# Design review: a minibinder against a Bacteroidota ATPase

A phenylalanine on a loop was the most distinctive residue of the site on this target, an ATPase from Bacteroidota. The site also included an asparagine-bearing loop and a helical face rich in glycine and alanine.

Target sequence: MSTQNFSYSFSTSKSPEEVYEILINPKNWWIGLHNEIITGKSENVNDEFSFSAGNGAYNSVQKLEEIILNEKIIWEVIESNLTFLKETDEWTGTKISFGISKENDKTKITFTHDGLIPEFECYAGCTGAWSQYLENLDQKLNRQ

Starting binder, 65 residues: QDIHLDKLTDEQLLSLIHFAFDMYAKNPDGPDAEYFYQLFIKAFEELFDRYQGEKGGKKSKKKKR

Predicted complex (target, then binder):
């Protein structure tokens, strides 16, 4: 079993509660870079939302699988279609998560895409895109 | 590996061109640089072929005259 997952961590002066409220709604962080359309809900366990980027070149559906208020959010990718790749559905069955923890006077945020491994056809593109979204989120949460 | 760029709209190709170039430029000595460079080139060539055909109609690319 490959255990290499994509992960990205940063810290902010915002409280865990403020961070959670931002992250639970993907429209707050998974937008603004690649003409994304997000529809559906992400409030309660089993809620589903769809994500589209690149004007429809990238598509997925996520189901909110687990939450721990102000600490953890896990979505399962239940459908995916990276339309221009040979293996269009490699994301399906993987999990996207945020961990939120208090660290002195700061809040640490850890993003993980569990199951996104180097053997995937999309790996370079997908991890590149994740880095863009998460660096943008990092900057937004730490802007003076 | 064959990427199905012919399935993409012009807008989708432009997005991919921009993304691939940015990823290449960010780390041109990195392990994924060749991948992003080739993706950029292939997407650009696909779009360019469409523009050339649209401007001059549907034509074979075998000859230039």
């Amino acid at each position: 079993m490959s255990t290499q997952n994509f992960s990205y961590s940063f810290s902010t002066s915002k409280s865990p509660e403020e961070v959670y409220e931002i992250l639970i709604n993907p429209k707050n962080w998974w937008i603004g870079l690649h003409n994304e359309i997000i529809t559906g809900k992400s409030e309660n366990v089993n809620d589903e939302f769809s994500f589209s980027a690149g004007n429809g070149a990238y598509n997925s559906v996520q189901k909110l699988e687990e939450i721990i208020l102000n600490e953890k959010i896990i979505w399962e990718v239940i459908e995916s279609n990276l339309t221009f790749l040979k293996e269009t559905d490699e994301w399906t069955g993987t999990k996207i998560s945020f961990g939120i923890s208090k660290e002195n006077d700061k809040t640490k945020i850890t993003f993980t895409h569990d199951g996104l491994i180097p053997e995937f056809e999309c790996y370079a593109g997908c991890t590149g895109a994740w880095s863009q979204y998460l660096e943008n989120l990092d900057q937004k949460l730490n802007r003076q | 590996q064959d990427i199905h760029l012919d399935k993409l709209t012009d807008e989708q190709l432009l997005s991919l061109i921009h993304f691939a170039f940015d990823m290449y430029a960010k780390n041109p000595d990195g392990p994924d640089a060749e991948y992003f460079y080739q993706l950029f080139i292939k997407a650009f060539e696909e779009l360019f072929d469409r523009y050339q055909g649209e401007k001059g109609g549907k034509k074979s690319k075998k000859k230039k005259r």

All structures and outcomes here were computed, with no affinity measurement behind them. Each variant was made from the best design so far, called the parent, and replaced it only by ranking higher.

## Helix 1 and its target partners

Variant 1, p.Phe19Leu, ranked lower than the parent. In binder helix 1, Phe19 had rested against target His34, Gly125, Gly128, Ala129 and Gln132, whereas the leucine variant could not be placed reliably. Glycine and alanine leave a helix's backbone exposed, and a flat ring probably covered that surface better than a smaller, branched side chain.

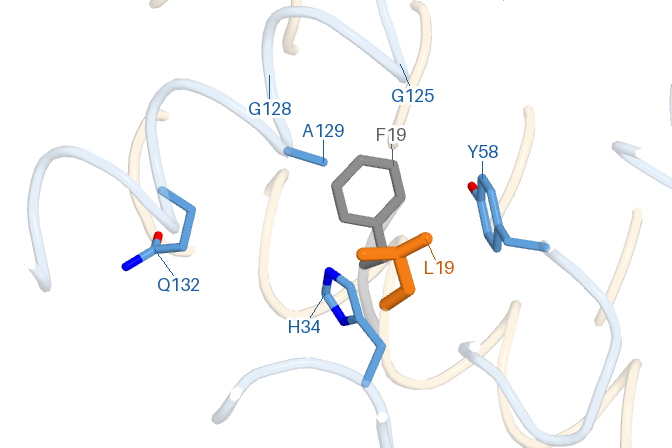
The edit p.Phe19Leu, old side chain gray and new orange, with target His34, Gly125, Gly128, Ala129 and Gln132 in blue. In every panel, a dashed line is a polar contact in that particular model; the text follows the consensus of the predictions, so the two can differ.

Variant 2, p.Gln12Val, was predicted to be harmful. Binder Gln12 had hydrogen-bonded to the backbone of target Asn55 and lain against Asn55 and Ala57. Valine, which left the pose uncertain, presumably lacked the reach and the amide that this loop required.

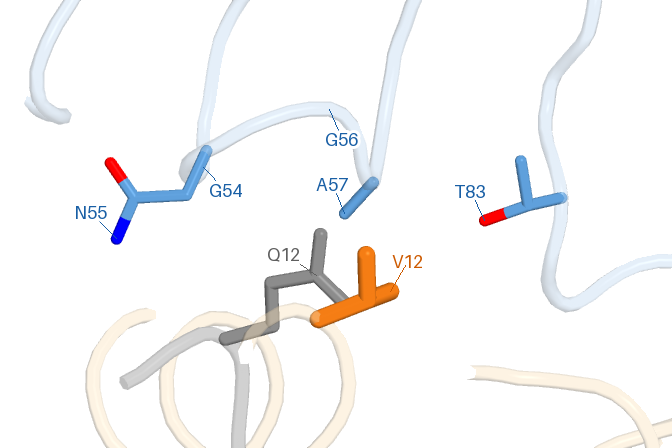
The edit p.Gln12Val beside target Asn55, Gly56 and Ala57.

With p.Gln1Tyr/p.Met23Gln, variant 3 ranked lower. Binder Gln1 had only grazed target Lys86 and Glu121, while Met23 had covered target Gly128 and Gln132. No dependable pose emerged. Losing methionine's packing seemed the likelier cause, although this pair could not establish it.

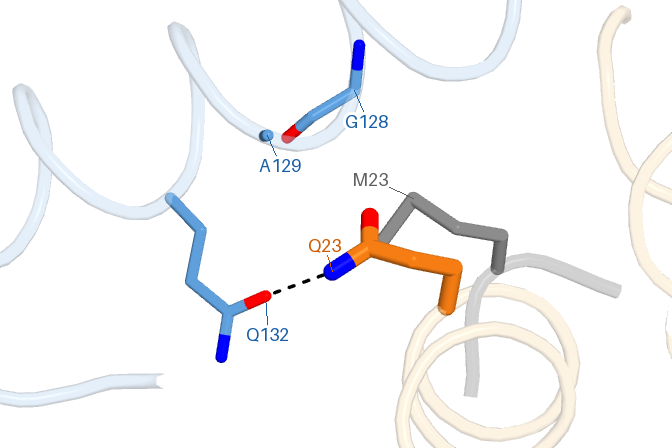
The edit p.Met23Gln near target Gly128, Ala129 and Gln132.

Variant 4, p.Gln12Leu/p.Phe36Val, ranked far lower. Leucine could not reproduce glutamine's hydrogen bond to target Asn55, and valine removed the helix 2 ring that had lain on target Ala124 and Gly125. Either loss, or both, could have explained the uncertain placement.

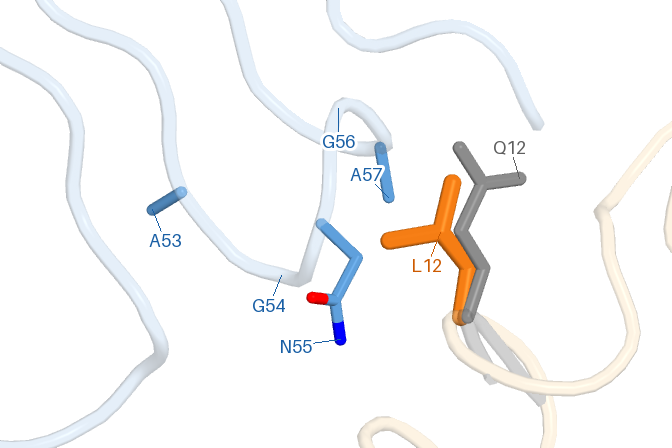
The edit p.Gln12Leu, laid onto the parent's pose, with target Ala53 through Ala57.

Variant 5, p.Lys26Gly, was predicted to be harmless, and the parent stayed. Glycine gave up lysine's salt bridge to target Glu135 and made no lasting contact, while binder Asp2 gained a salt bridge to target Lys86. The original bridge was apparently either dispensable or compensated for.

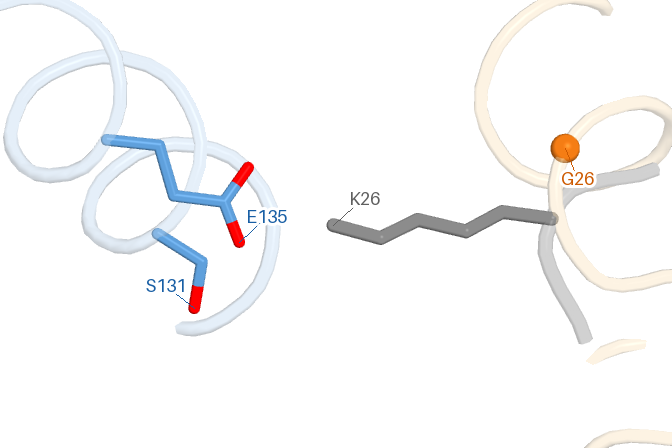
The edit p.Lys26Gly with target Ser131 and Glu135.

The pair p.Glu11Asn/p.Gln12Ile in variant 6 was predicted to be very harmful. Both original residues had touched target Asn55, and their replacement left no trustworthy pose. The result fitted a need for the binder's Gln12 amide, though the neighboring edit may have contributed.

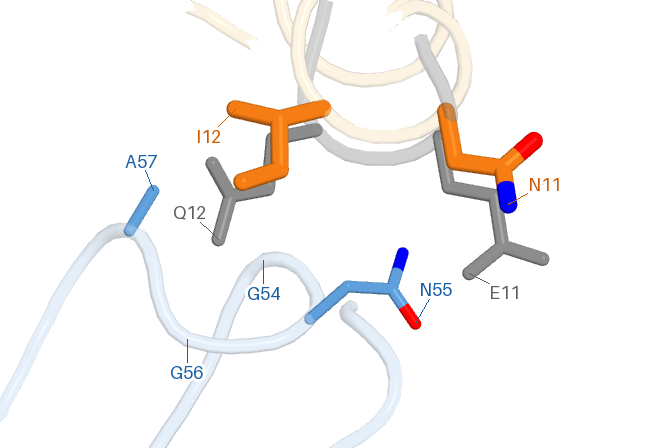
The edits p.Glu11Asn/p.Gln12Ile, laid onto the parent's pose, with target Gly54 through Ala57.

Variant 7 carried p.Met23Gln alone and ranked lower. This edit was therefore enough to unsettle the pose without the tyrosine of variant 3. Glutamine is about as long as methionine, suggesting that the patch at target Gly128 and Gln132 preferred a nonpolar partner.

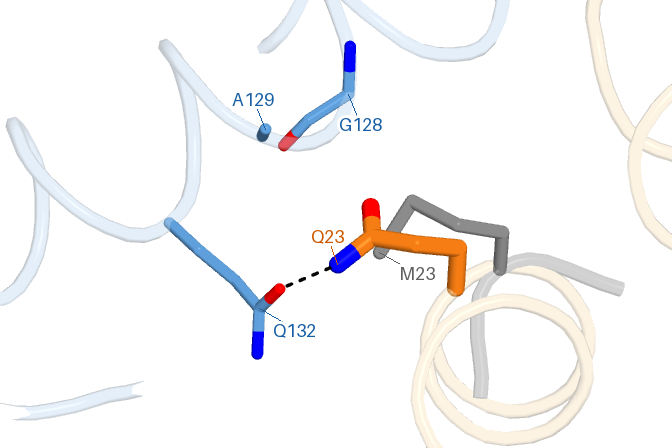
The edit p.Met23Gln beside target Gly128, Ala129 and Gln132.

## The N-terminal loop and the helical contacts

Variant 8, p.Ile3Thr/p.Asp32Arg, was predicted to be harmful. Binder Ile3 had leaned on target Phe84, and Asp32 in helix 2 on target Ala124; afterward the pose was unresolved. A more polar loop or the bulky charge reversal could have been responsible.

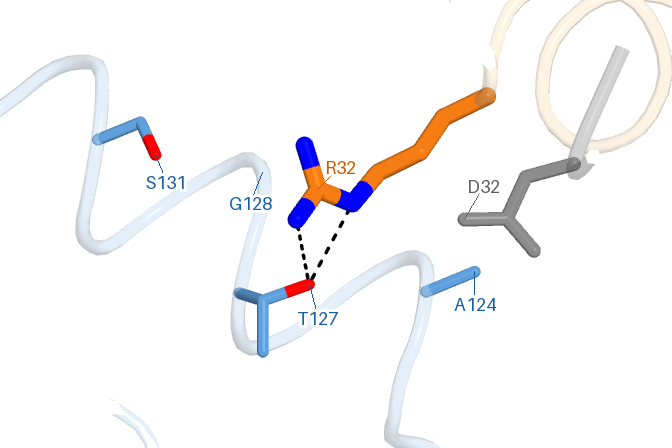
The edit p.Asp32Arg near target Ala124, Thr127, Gly128 and Ser131.

Variant 9, p.Ile3Gly/p.Glu11Lys, ranked about level with the parent and was not kept. Glycine merely brushed target Phe84 and Lys86, while lysine preserved glutamate's contact with target Asn55 despite the opposite charge. Binder His4 and Phe19 lost some packing, and Leu8 reached target Thr83. Neither replaced side chain appeared essential.

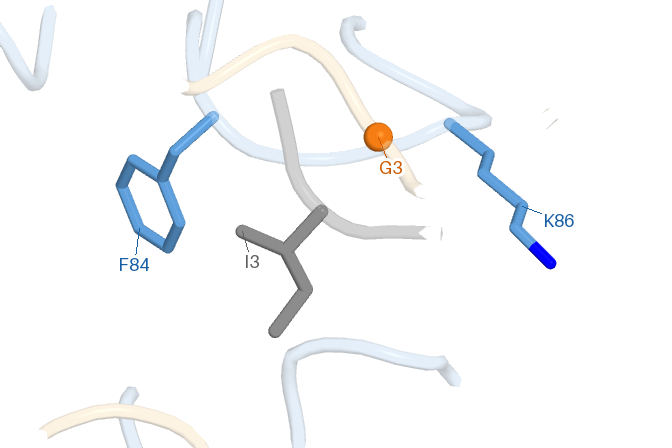
The edit p.Ile3Gly with target Phe84 and Lys86.

Combining p.Leu5Pro/p.Phe19Arg, variant 10 ranked lower. Binder Leu5 had scarcely met target Phe84, whereas Phe19 had spanned target His34 and the helical face. The variant found no reliable placement, plausibly because a charge replaced that ring, although proline could also have distorted the loop.

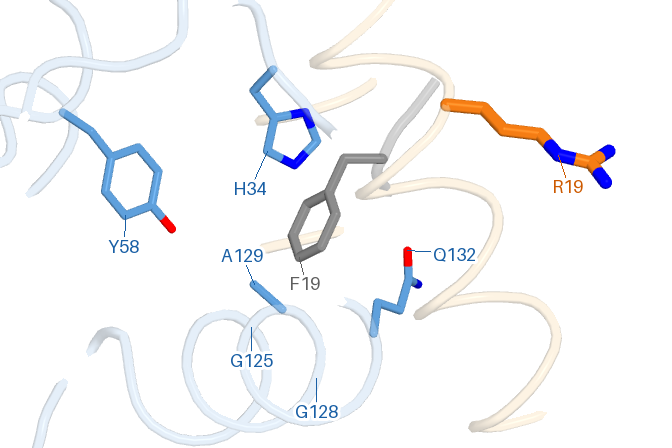
The edit p.Phe19Arg among target His34, Tyr58, Gly125 and Ala129.

Variant 11, p.Asp22Asn/p.Lys26Arg, ranked higher and became the parent. Arginine retained the salt bridge to target Glu135 and added packing and a hydrogen bond with target Gln132. Binder Ser15 switched its hydrogen bond from target Asn55 to His34, and Phe19 traded target Gly125 and Gly128 for Leu33. Arginine's broad charged group offered a plausible explanation, but removing the charge at binder position 22 may have mattered too, despite no stable contact there before or after.

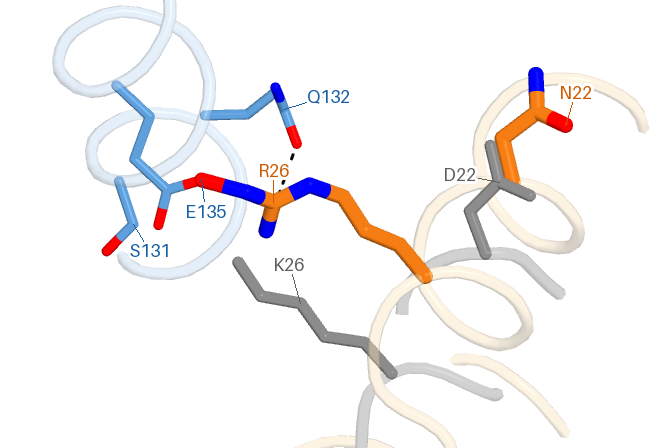
The edits p.Asp22Asn/p.Lys26Arg with target Ser131, Gln132 and Glu135.

In variant 12, p.Ile3Phe was predicted to be helpful and was carried forward. Isoleucine had only skimmed target Phe84 in this parent. Phenylalanine settled against target Leu85, and binder Leu16 gained contact with target Phe84. The larger ring probably reached hydrophobic surface that isoleucine had missed.

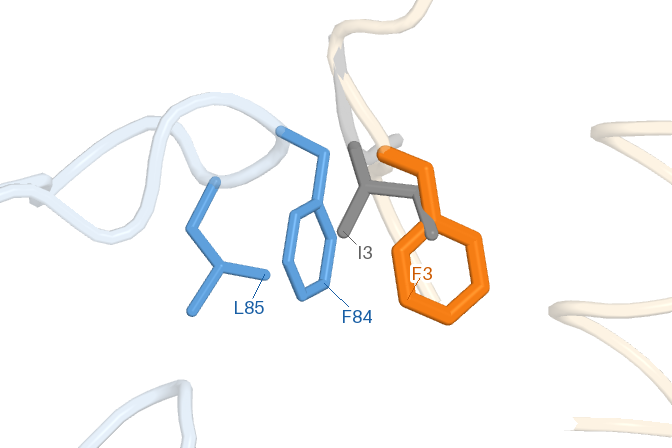
The edit p.Ile3Phe beside target Phe84 and Leu85.

## Helix 2 and the target's Phe84 loop

Variant 13, p.Phe19Ala/p.Phe36Tyr, ranked far lower. Binder Phe19 had contacted target Leu33 and His34, and Phe36 had covered target Gly125 and Gly128. No convincing pose remained. Alanine likely left a gap, and tyrosine's hydroxyl may have crowded the target helix, but their effects were not separated.

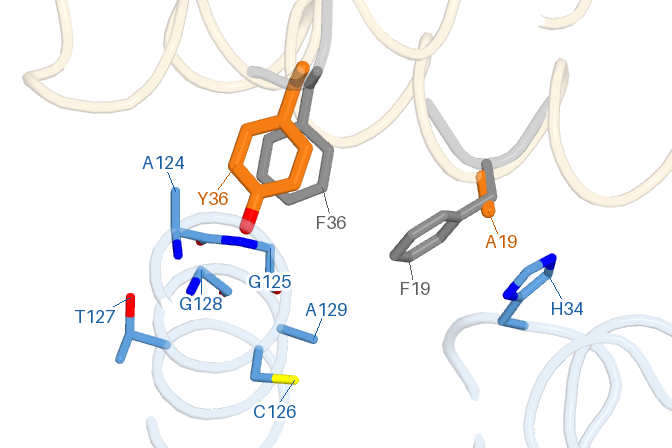
The edits p.Phe19Ala/p.Phe36Tyr, laid onto the parent's pose, with target His34 and Ala124 through Ala129.

Variant 14, p.His4Arg/p.Leu39Met, ranked higher, and both edits were kept. Arginine preserved the backbone-to-backbone hydrogen bond with target Phe84 and lay against Phe84 and Leu85, where histidine had touched Lys86. Binder Asp2 now met that lysine. In helix 2, methionine, like leucine, hardly reached target Phe84. The contacts pointed toward arginine's long side chain, though neither edit was tested alone.

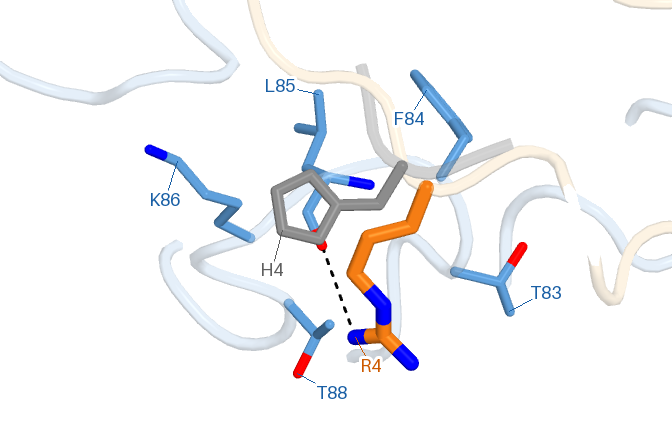
The edit p.His4Arg with target Phe84, Leu85 and Lys86.

The edit p.Lys42Gln was predicted to be helpful, making variant 15 the parent. Neither side chain at this helix 2 position engaged the target consistently. Elsewhere, binder Gln1 gained a hydrogen bond to target Glu121 and Asp2 a backbone hydrogen bond to target Lys86, while binder Asp2, Arg4 and Arg26 lost some packing. These indirect shifts did not clearly explain the gain.

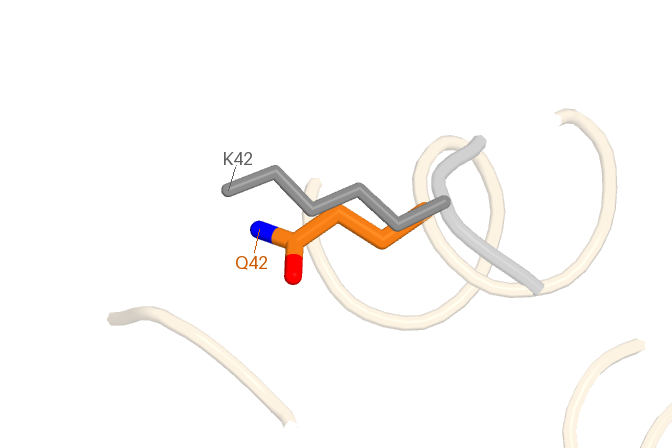
The edit p.Lys42Gln, with no target residue close enough to draw.

## Helix 1 and the binder's loops

Variant 16, p.Glu11Leu/p.Phe19Asn, was predicted to be strongly harmful. Leucine kept the contact with target Asn55. Asparagine hydrogen-bonded to target His34 and Tyr58 but lost the ring's packing against Gly125 and Ala129. Binder Asp2 and Tyr35 also lost hydrogen bonds, to target Lys86 and Glu121 respectively. New polar contacts apparently could not replace aromatic coverage, although the leucine may have shared the blame.

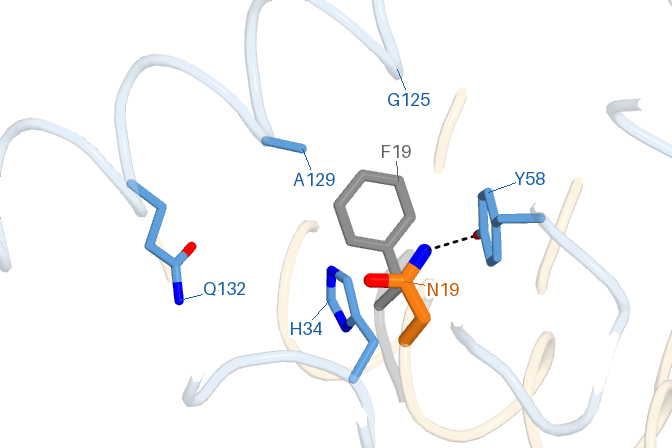
The edit p.Phe19Asn among target His34, Tyr58, Gly125 and Ala129.

Variant 17, p.Asp2Glu/p.Gln52Arg, ranked about the same and was set aside. Glutamate lost the backbone hydrogen bond to target Lys86, suggesting that this bond mattered little. Binder loop position 52 had no persistent target contact in either form.

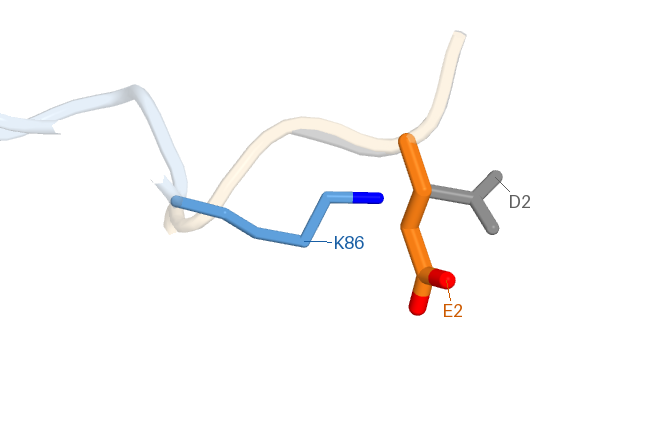
The edit p.Asp2Glu beside target Lys86.

With p.Leu8Tyr, variant 18 ranked far lower. In the binder's N-terminal loop, leucine had nestled against target Thr83 and Phe84. Tyrosine kept that packing, hydrogen-bonded to both and reached target Ala57. However, binder Gln12 lost contact with target Gly56 and Ala57, and Asp2 lost its bond to target Lys86. The larger ring may have crowded Gln12, at a cost its added bonds did not repay.

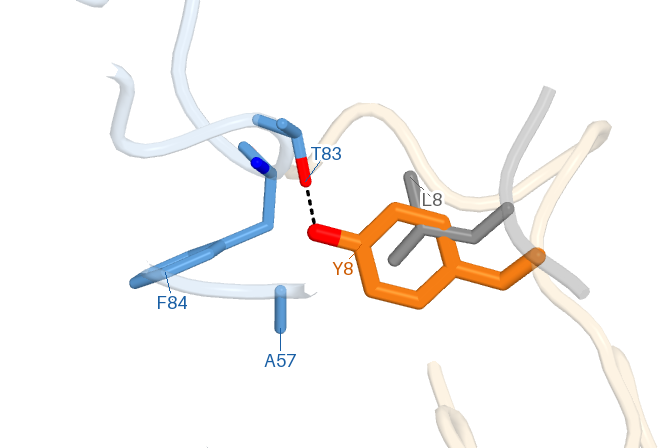
The edit p.Leu8Tyr with target Ala57, Thr83 and Phe84.

## The whole interface

The best design was variant 15, carrying p.Ile3Phe/p.His4Arg/p.Asp22Asn/p.Lys26Arg/p.Leu39Met/p.Lys42Gln. It ranked far higher than the start, and its interface was predicted with confidence.

Final binder: QDFRLDKLTDEQLLSLIHFAFNMYARNPDGPDAEYFYQMFIQAFEELFDRYQGEKGGKKSKKKKR

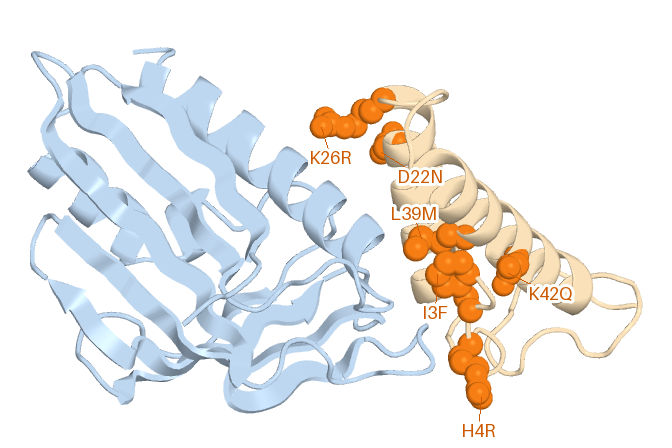
The final complex, target pale blue and binder pale orange, with side chains that differ from the start as orange spheres.

Against the target's His34 and helical face, the predictions favored nonpolar coverage: an aromatic ring at binder position 19 and methionine at 23. Binder Phe36 probably belonged with them, though it was changed only in pairs. Opposite target Asn55, they favored glutamine at 12, able to bond to the backbone. Around target Phe84 and Leu85, they favored phenylalanine at 3 and leucine at 8. Binder Arg4 and Arg26 were supported only alongside Met39 and Asn22 respectively, and Gln42 was favored without a clear structural reason. The predictions argued against smaller or polar replacements at binder position 19, aliphatic residues at 12, glutamine at 23 and tyrosine at 8, even where a replacement added hydrogen bonds.